The target is a PepSY domain-containing protein from Roseobacteraceae.

Target sequence: MSKLLLSTAAVLMLAAPAFAEDMKCNVPDQTTWMSQEDLTTMYVEQGYEVKNIKIDEGCYEIYGIDANGERVEIYVDPVTGIPVDAMSEESSDS

Starting nanobody, numbered sequentially along the chain: QVQLVETGGGSVQAGDSLTLSCAASERLFGIVEMGWYRQVPGKEREPVAALDLVERKTNYADSVEGRFTISRDNAKNTMYLRMSSLKPEDTAVYYCAAKVYRPGRGIPDYWGQGTQVTVSS

A model of the two together, with the target as the first chain:
Amino acid sequence: MSKLLLSTAAVLMLAAPAFAEDMKCNVPDQTTWMSQEDLTTMYVEQGYEVKNIKIDEGCYEIYGIDANGERVEIYVDPVTGIPVDAMSEESSDS
Amino acid sequence: QVQLVETGGGSVQAGDSLTLSCAASERLFGIVEMGWYRQVPGKEREPVAALDLVERKTNYADSVEGRFTISRDNAKNTMYLRMSSLKPEDTAVYYCAAKVYRPGRGIPDYWGQGTQVTVSS
């Protein structure tokens, strides 16, 4: 007789806050982000070739070639352009 | 080559305010930390105020907290130290410093030449 209890359980599955992001970067205000043009300049000035920039896990992700000619894929903090791995407090896997 | 240049130093009376500026010779990307240090002759250089851009927080020495304010203008590539309620014990050479991530090159430190602040009783 109590099918209403099943409906209540389904509503509880919308408790998204318990799953607050395990993203590599957590800077939701995009007005603070570097432009992709500035990020490209930052890396090209150091001898990188930037092929593409994507947004993934709240970060910029740089696809390109480093100064030694090796292919790289780097998650960077979108405000500073610093690799998240170099910011030792933010562990992550891509 | 990155150069940091401090301006705004000078001689003032106790209770006065001064604002120091730190400008970089070129646009800086990848700043990890930026801040102010000071040195009294015969003593070690000590931290005064810092912006930690990785953790996005500010830190102050106990002796200046509540009197000094650090800030940064990204568009002008300039950092500021607003010093109020100055005391004679604030007399020192003030240095701007930055730790900067250089892709493929590590995190070098850069220092300015220093600017004198003198506070008379």
């Amino acid at each position: 007789m109590s099918k209403l209890l099943l409906s209540t359980a389904a509503v509880l599955m919308l408790a998204a806050p318990a799953f607050a992001e395990d993203m590599k970067c957590n800077v939701p205000d995009q007005t603070t982000w570097m432009s992709q043009e500035d990020l490209t300049t930052m890396y090209v000035e150091q001898g990188y070739e930037v092929k593409n920039i994507k947004i993934d896990e709240g970060c910029y992700e740089i696809y390109g070639i480093d100064a030694n000619g090796e292919r790289v894929e780097i998650y960077v903090d979108p405000v500073t352009g610093i690799p998240v791995d170099a910011m030792s407090e933010e562990s992550s896997d891509s | 080559q990155v150069q940091l240049v401090e301006t705004g130093g000078g001689s003032v009376q106790a209770g006065d305010s001064l604002t120091l500026s730190c400008a970089a010779s070129e646009r800086l990307f990848g700043i990890v930390e930026m801040g102010w240090y000071r040195q009294v002759p015969g003593k070690e250089r000590e931290p005064v105020a810092a912006l930690d851009l990785v953790e996005r927080k500010t830190n102050y020495a106990d002796s200046v907290e509540g009197r000094f304010t650090i800030s940064r203008d990204n568009a002008k590539n300039t950092m500021y130290l607003r010093m109020s309620s100055l005391k004679p014990e604030d007399t020192a050479v003030y240095y701007c410093a930055a730790k900067v991530y250089r892709p493929g090159r590590g995190i070098p430190d850069y220092w300015g030449q220093g600017t004198q602040v003198t506070v008379s009783s």

All structures and binding effects here are model predictions, not experimental findings.

The binder bearing phenylalanine 29 to tryptophan and glycine 104 to leucine is predicted to engage the target less tightly than the baseline, which for now is the starting design. In CDR1, Phe29 lies against the target's Met34, Asp38, Thr41 and Met42, while Gly104 in CDR3 only grazes the target's Tyr48. Both replacements add bulk, but the variant cannot be placed reliably on the target, so crowding is only a guess.

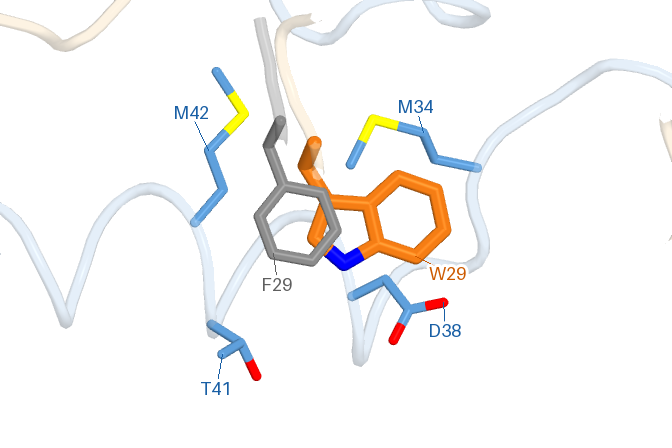
Phenylalanine 29 to tryptophan beside Met34, Asp38, Thr41 and Met42, with the old side chain gray, the new one orange and target residues blue. These views use one predicted model apiece and draw its polar contacts as dashes; the discussion ignores those that don't recur across predictions.

Arginine 27 to tyrosine with glycine 104 to aspartate likely makes a far looser binder. Arg27 in CDR1 forms a salt bridge with the target's Asp38, which neutral tyrosine cannot reproduce, and Asp104 adds negative charge near an already acidic target. Either could matter, and no dependable pose emerges to separate them.

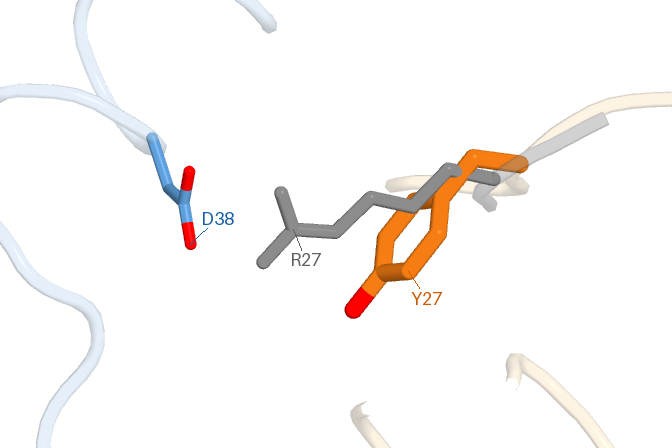
Arginine 27 to tyrosine, with the target's Asp38.

Where arginine 27 to glycine, glycine 30 to alanine, isoleucine 31 to leucine and valine 32 to leucine are made together, predicted affinity drops sharply. In the baseline, this CDR1 stretch supplies the Asp38 salt bridge, a backbone hydrogen bond from Gly30 to the target's Thr80, and Val32's packing on the target's Ile82; Ile31 makes only glancing contact. Even modest substitutions may add up to a reshaped loop, though the variant's placement is too uncertain to tell.

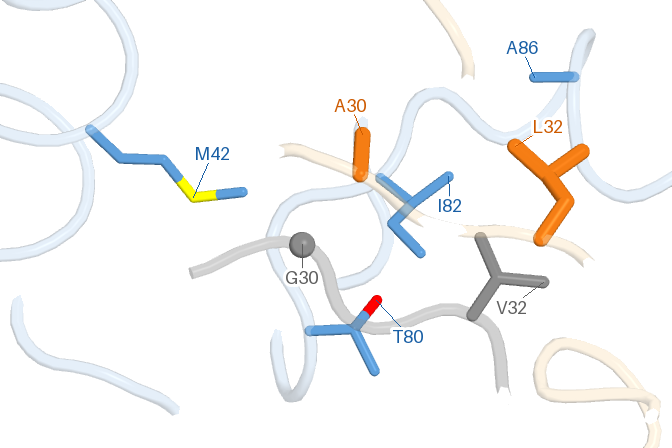
Glycine 30 to alanine and valine 32 to leucine near the target's Met42, Thr80, Ile82 and Ala86.

On this prediction, tyrosine 101 to valine with arginine 105 to valine would make binding much weaker. In CDR3, Tyr101 rests on the target's Ile82 and Pro83, and Arg105 hydrogen-bonds to the target's Gln46. No convincing complex is found, perhaps because valine offers neither the ring's broad face nor a side-chain hydrogen bond donor.

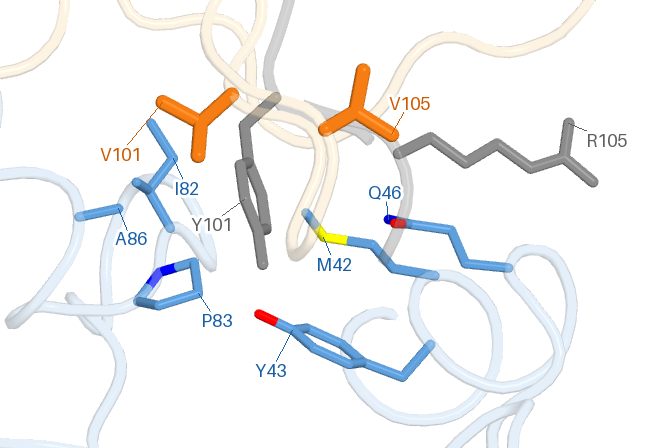
Tyrosine 101 to valine and arginine 105 to valine, with the target's Gln46, Ile82 and Pro83.

The binder bearing phenylalanine 29 to tyrosine and arginine 102 to isoleucine is expected to hold the target more tightly, and it becomes the baseline. Tyr29 keeps the old ring's contacts with the target's Met34, Asp38, Thr41 and Met42, adding a hydroxyl that may suit this partly polar patch. Ile102 in CDR3 settles against the target's Gln46, which arginine only brushed. The pair comes out ahead despite losing Gly30's backbone hydrogen bond, but neither substitution can be credited alone.

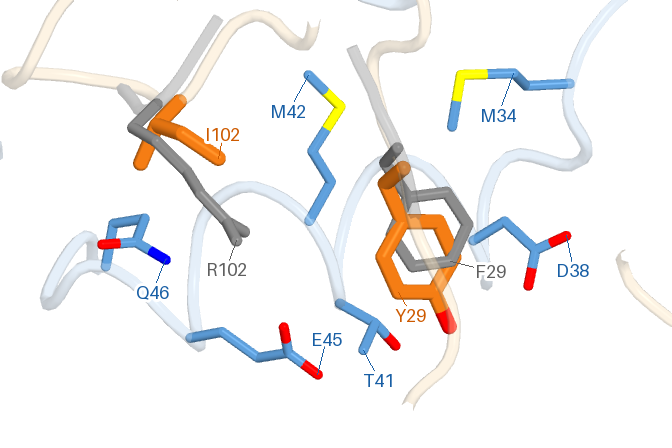
Phenylalanine 29 to tyrosine and arginine 102 to isoleucine, with the target's Met34, Asp38, Thr41, Met42 and Gln46.

Combining glycine 30 to glutamine, leucine 53 to asparagine, proline 103 to glutamine and isoleucine 107 to lysine likely loosens binding greatly. New hydrogen bonds do appear, from Gln30 to the target's Gln46, Gln103 to its Tyr48, and Lys107 to its Ala86 backbone, while position 53 in CDR2 stays marginal. However, Pro103's packing among the target's Met42, Tyr43, Gln46 and Tyr48 is gone. The binder also shifts, breaking Arg27's salt bridge and pulling Tyr29 off the target's Asp38 and Thr41. The new bonds apparently cannot repay that disruption.

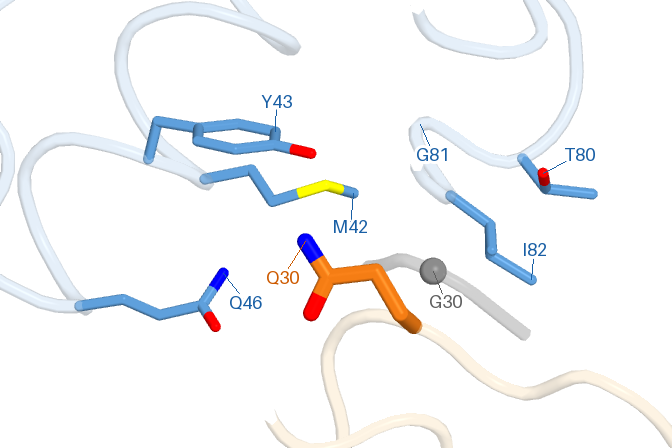
Glycine 30 to glutamine near the target's Met42, Gln46, Thr80 and Ile82.

With isoleucine 31 to arginine and tyrosine 101 to isoleucine, computed affinity falls steeply. Ile31 hardly reaches the target's Thr80, whereas Tyr101 now covers its Met42, Ile82 and Pro83. The variant has no trustworthy pose. Together with the earlier valine, this suggests that position 101 needs a broad ring as well as hydrophobicity, although Arg31 may contribute.

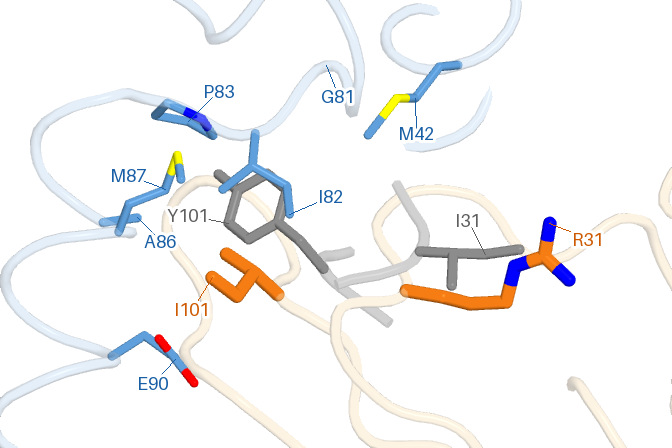
Tyrosine 101 to isoleucine and isoleucine 31 to arginine, with the target's Met42, Ile82, Pro83 and Glu90.

By the model's estimate, tyrosine 29 to arginine, isoleucine 102 to phenylalanine, glycine 104 to arginine and arginine 105 to tyrosine would together weaken binding. Arg29 gains a salt bridge with the target's Asp38 but lets go of its Met34. Phe102, Arg104 and Tyr105 all press on the target's Gln46, with Arg104 also bonding to that residue's backbone and touching the target's Ala67. Arg105's hydrogen bond disappears. The added contacts may not make up for that bond and the ring at position 29.

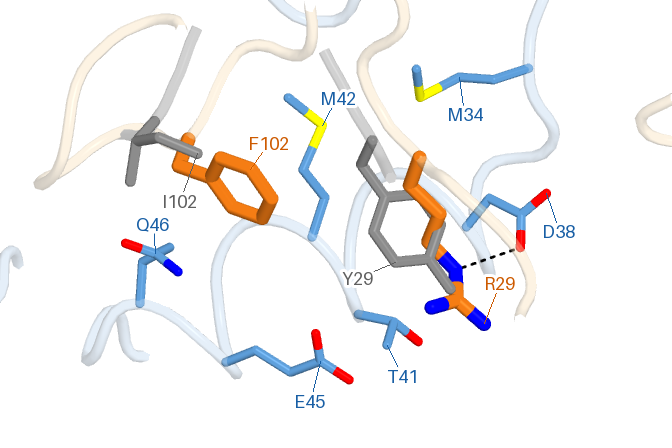
Tyrosine 29 to arginine and isoleucine 102 to phenylalanine, with the target's Met34, Asp38, Met42 and Gln46.

The binder bearing valine 54 to isoleucine and isoleucine 102 to methionine is predicted to grip less tightly than the baseline. In CDR2, Ile54 meets the target's Met87 just as valine does. Met102, however, withdraws to the fringe of the target's Gln46. That is the visible loss, and flexible methionine may sit there less readily than branched isoleucine.

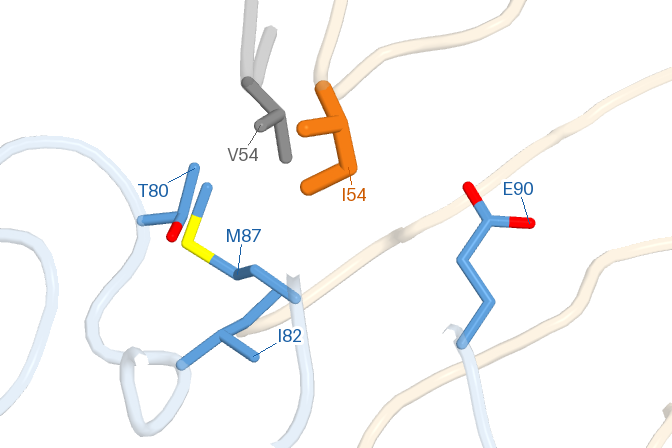
Valine 54 to isoleucine near the target's Thr80, Ile82 and Met87.

Glycine 30 to alanine with isoleucine 102 to leucine likely gives a looser binder. Ala30 adds packing on the target's Met42 and Ile82, and Leu102 stays against its Gln46, yet the binder's Val54 comes away from the target's Met87. Even a methyl group at position 30 may nudge the binder out of its seat, though leucine's different shape could also be responsible.

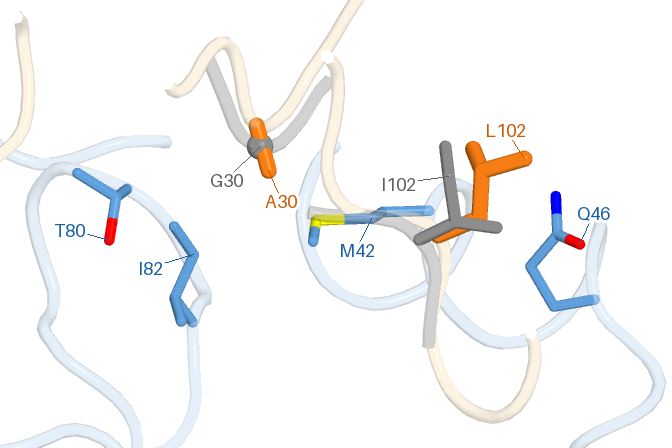
Glycine 30 to alanine and isoleucine 102 to leucine, with the target's Met42, Gln46, Thr80 and Ile82.

Where tyrosine 101 to tryptophan and proline 108 to tyrosine are made, predicted affinity climbs, and both carry into the new baseline. Trp101 lies on the same target residues, Met42, Ile82 and Pro83, and its larger ring plausibly covers this hydrophobic patch better. Gly30 also regains its backbone hydrogen bond with the target's Thr80. Position 108 makes no lasting target contact before or after, but could help by reshaping CDR3.

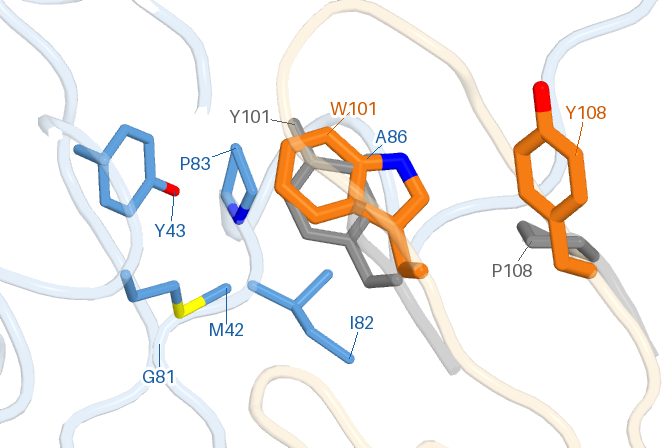
Tyrosine 101 to tryptophan and proline 108 to tyrosine, with the target's Met42, Ile82 and Pro83.

On this prediction, glycine 30 to leucine with arginine 56 to methionine would weaken binding severely. Gly30's backbone sits right against the target's Thr80, probably leaving little room for leucine. Arg56 in CDR2 only skims the target's Val27, Thr32 and Val79 in this baseline, but it pairs with the target's Asp77 in the starting design, so its charge may count too. The variant finds no reliable placement.

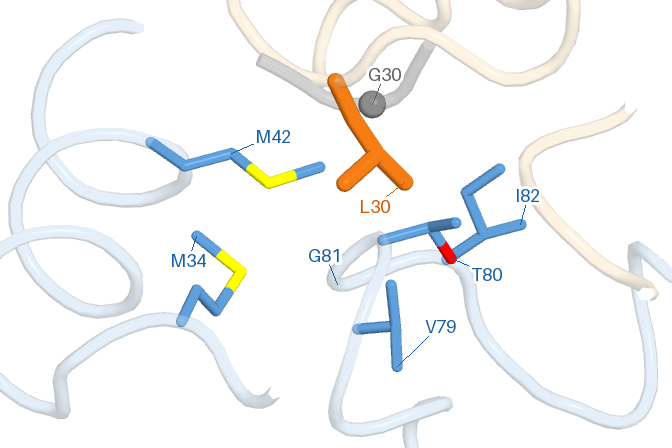
Glycine 30 to leucine, overlaid on the baseline's pose, near the target's Met42, Thr80 and Ile82.

The binder bearing arginine 27 to leucine, leucine 53 to histidine, arginine 56 to tyrosine and proline 103 to methionine is expected to engage the target far less tightly. Positions 53 and 56 are peripheral in the baseline. Leu27, though, cannot form the salt bridge to the target's Asp38, and methionine replaces the compact, rigid proline nestled among its Met42, Tyr43, Gln46 and Tyr48. These are the likelier causes, but the model settles on no clear pose.

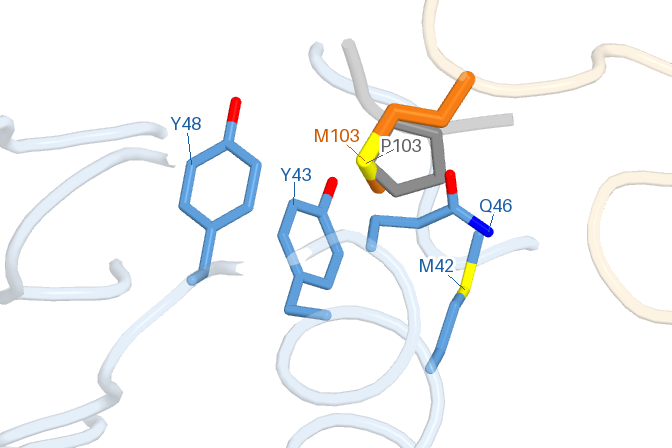
Proline 103 to methionine among the target's Met42, Tyr43, Gln46 and Tyr48.

Isoleucine 31 to glycine with arginine 105 to phenylalanine likely makes the binder much looser. Position 31 stays at the edge of the target's Thr80 and Ile82. Phe105 leans on the target's Gln46, which Arg105 by now scarcely touches, and Arg56 gains packing on the target's Val79. These contacts do not explain the decline; glycine may leave CDR1 too flexible, or the lost positive charge may matter.

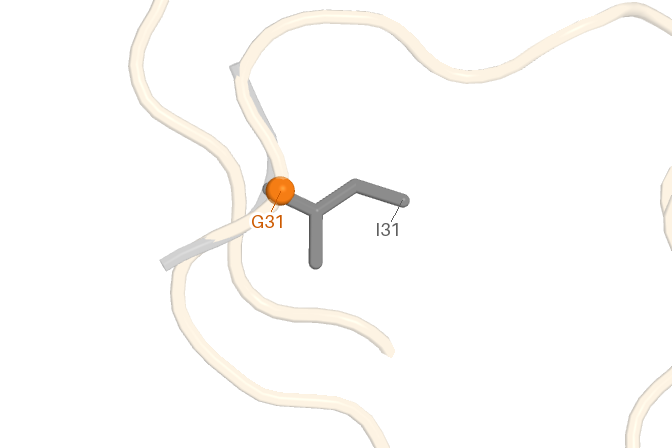
Isoleucine 31 to glycine, with no target residue near enough to draw.

With arginine 27 to lysine, glutamate 33 to threonine, leucine 53 to glutamate and lysine 99 to arginine, computed affinity rises, and this variant becomes the baseline. Lys27 preserves the salt bridge with the target's Asp38, unlike the neutral residues tried there. Glu53 only brushes the target's Val79 and Thr80, much like leucine, and positions 33 and 99 have no steady contact either way. The nearly unchanged contacts leave the gain unexplained.

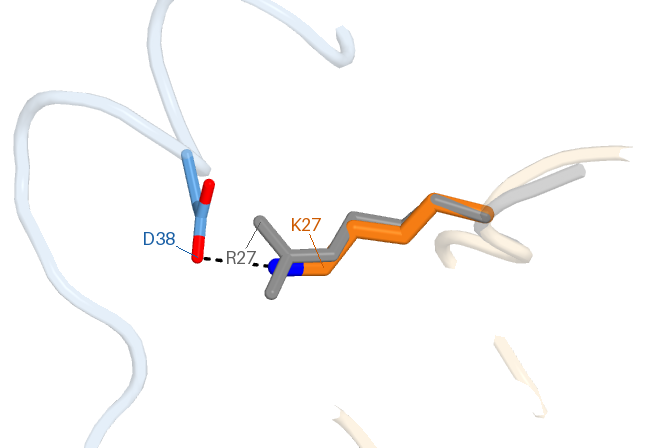
Arginine 27 to lysine, with the target's Asp38.

According to the prediction, tyrosine 29 to leucine with arginine 105 to leucine would make binding far weaker. Leu29 still touches the target's Asp38 and Met42 but no longer reaches Met34 or Thr41, suggesting that it cannot span the patch as tyrosine does. Leu105 stays as marginal as arginine, though it removes a charge. New packing of Trp101 on the target's Tyr43 does not compensate.

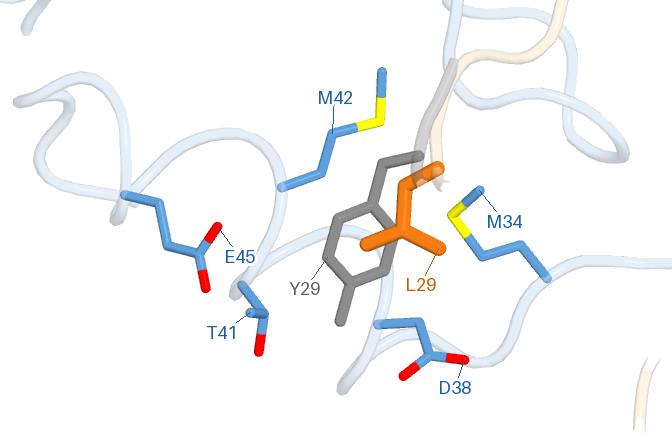
Tyrosine 29 to leucine beside the target's Met34, Asp38, Thr41 and Met42.

The best design overall carries Lys27, Tyr29, Thr33, Glu53, Arg99, Trp101, Ile102 and Tyr108. It is predicted to bind far better than the starting nanobody, with a confidently modelled interface.

Final sequence: QVQLVETGGGSVQAGDSLTLSCAASEKLYGIVTMGWYRQVPGKEREPVAALDEVERKTNYADSVEGRFTISRDNAKNTMYLRMSSLKPEDTAVYYCAARVWIPGRGIYDYWGQGTQVTVSS

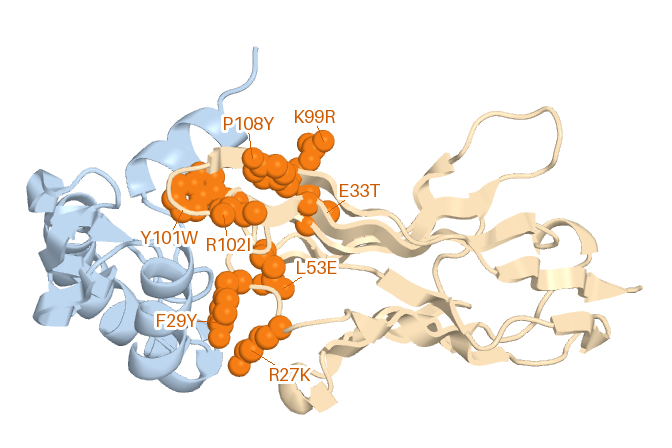
The whole final complex, with the target pale blue, the binder pale orange and side chains that differ from the start as orange spheres.

Because substitutions always came in groups, what this target wants at each position remains an inference. In CDR1, the predictions favor a positive charge at 27 facing the target's Asp38, a tyrosine-sized ring at 29 spanning its Met34, Asp38, Thr41 and Met42, and glycine at 30 for a close backbone approach to its Thr80. In CDR2, they favor keeping Val54 on the target's Met87 and Arg56, which again pairs with its Asp77 in the final design. In CDR3, they favor a large aromatic at 101 over the target's Met42, Ile82, Pro83 and Ala86, isoleucine at 102 against its Gln46, and proline at 103 beside its Tyr43 and Tyr48.

The predictions argue against neutralizing position 27, removing the rings at 29 and 101, enlarging Gly30 or replacing Pro103. Every variant that alters Ile31, Gly104 or Arg105 also fares worse, so these are best kept despite their light contacts. Above all, the predictions favor preserving the existing fit over adding contacts that disturb it.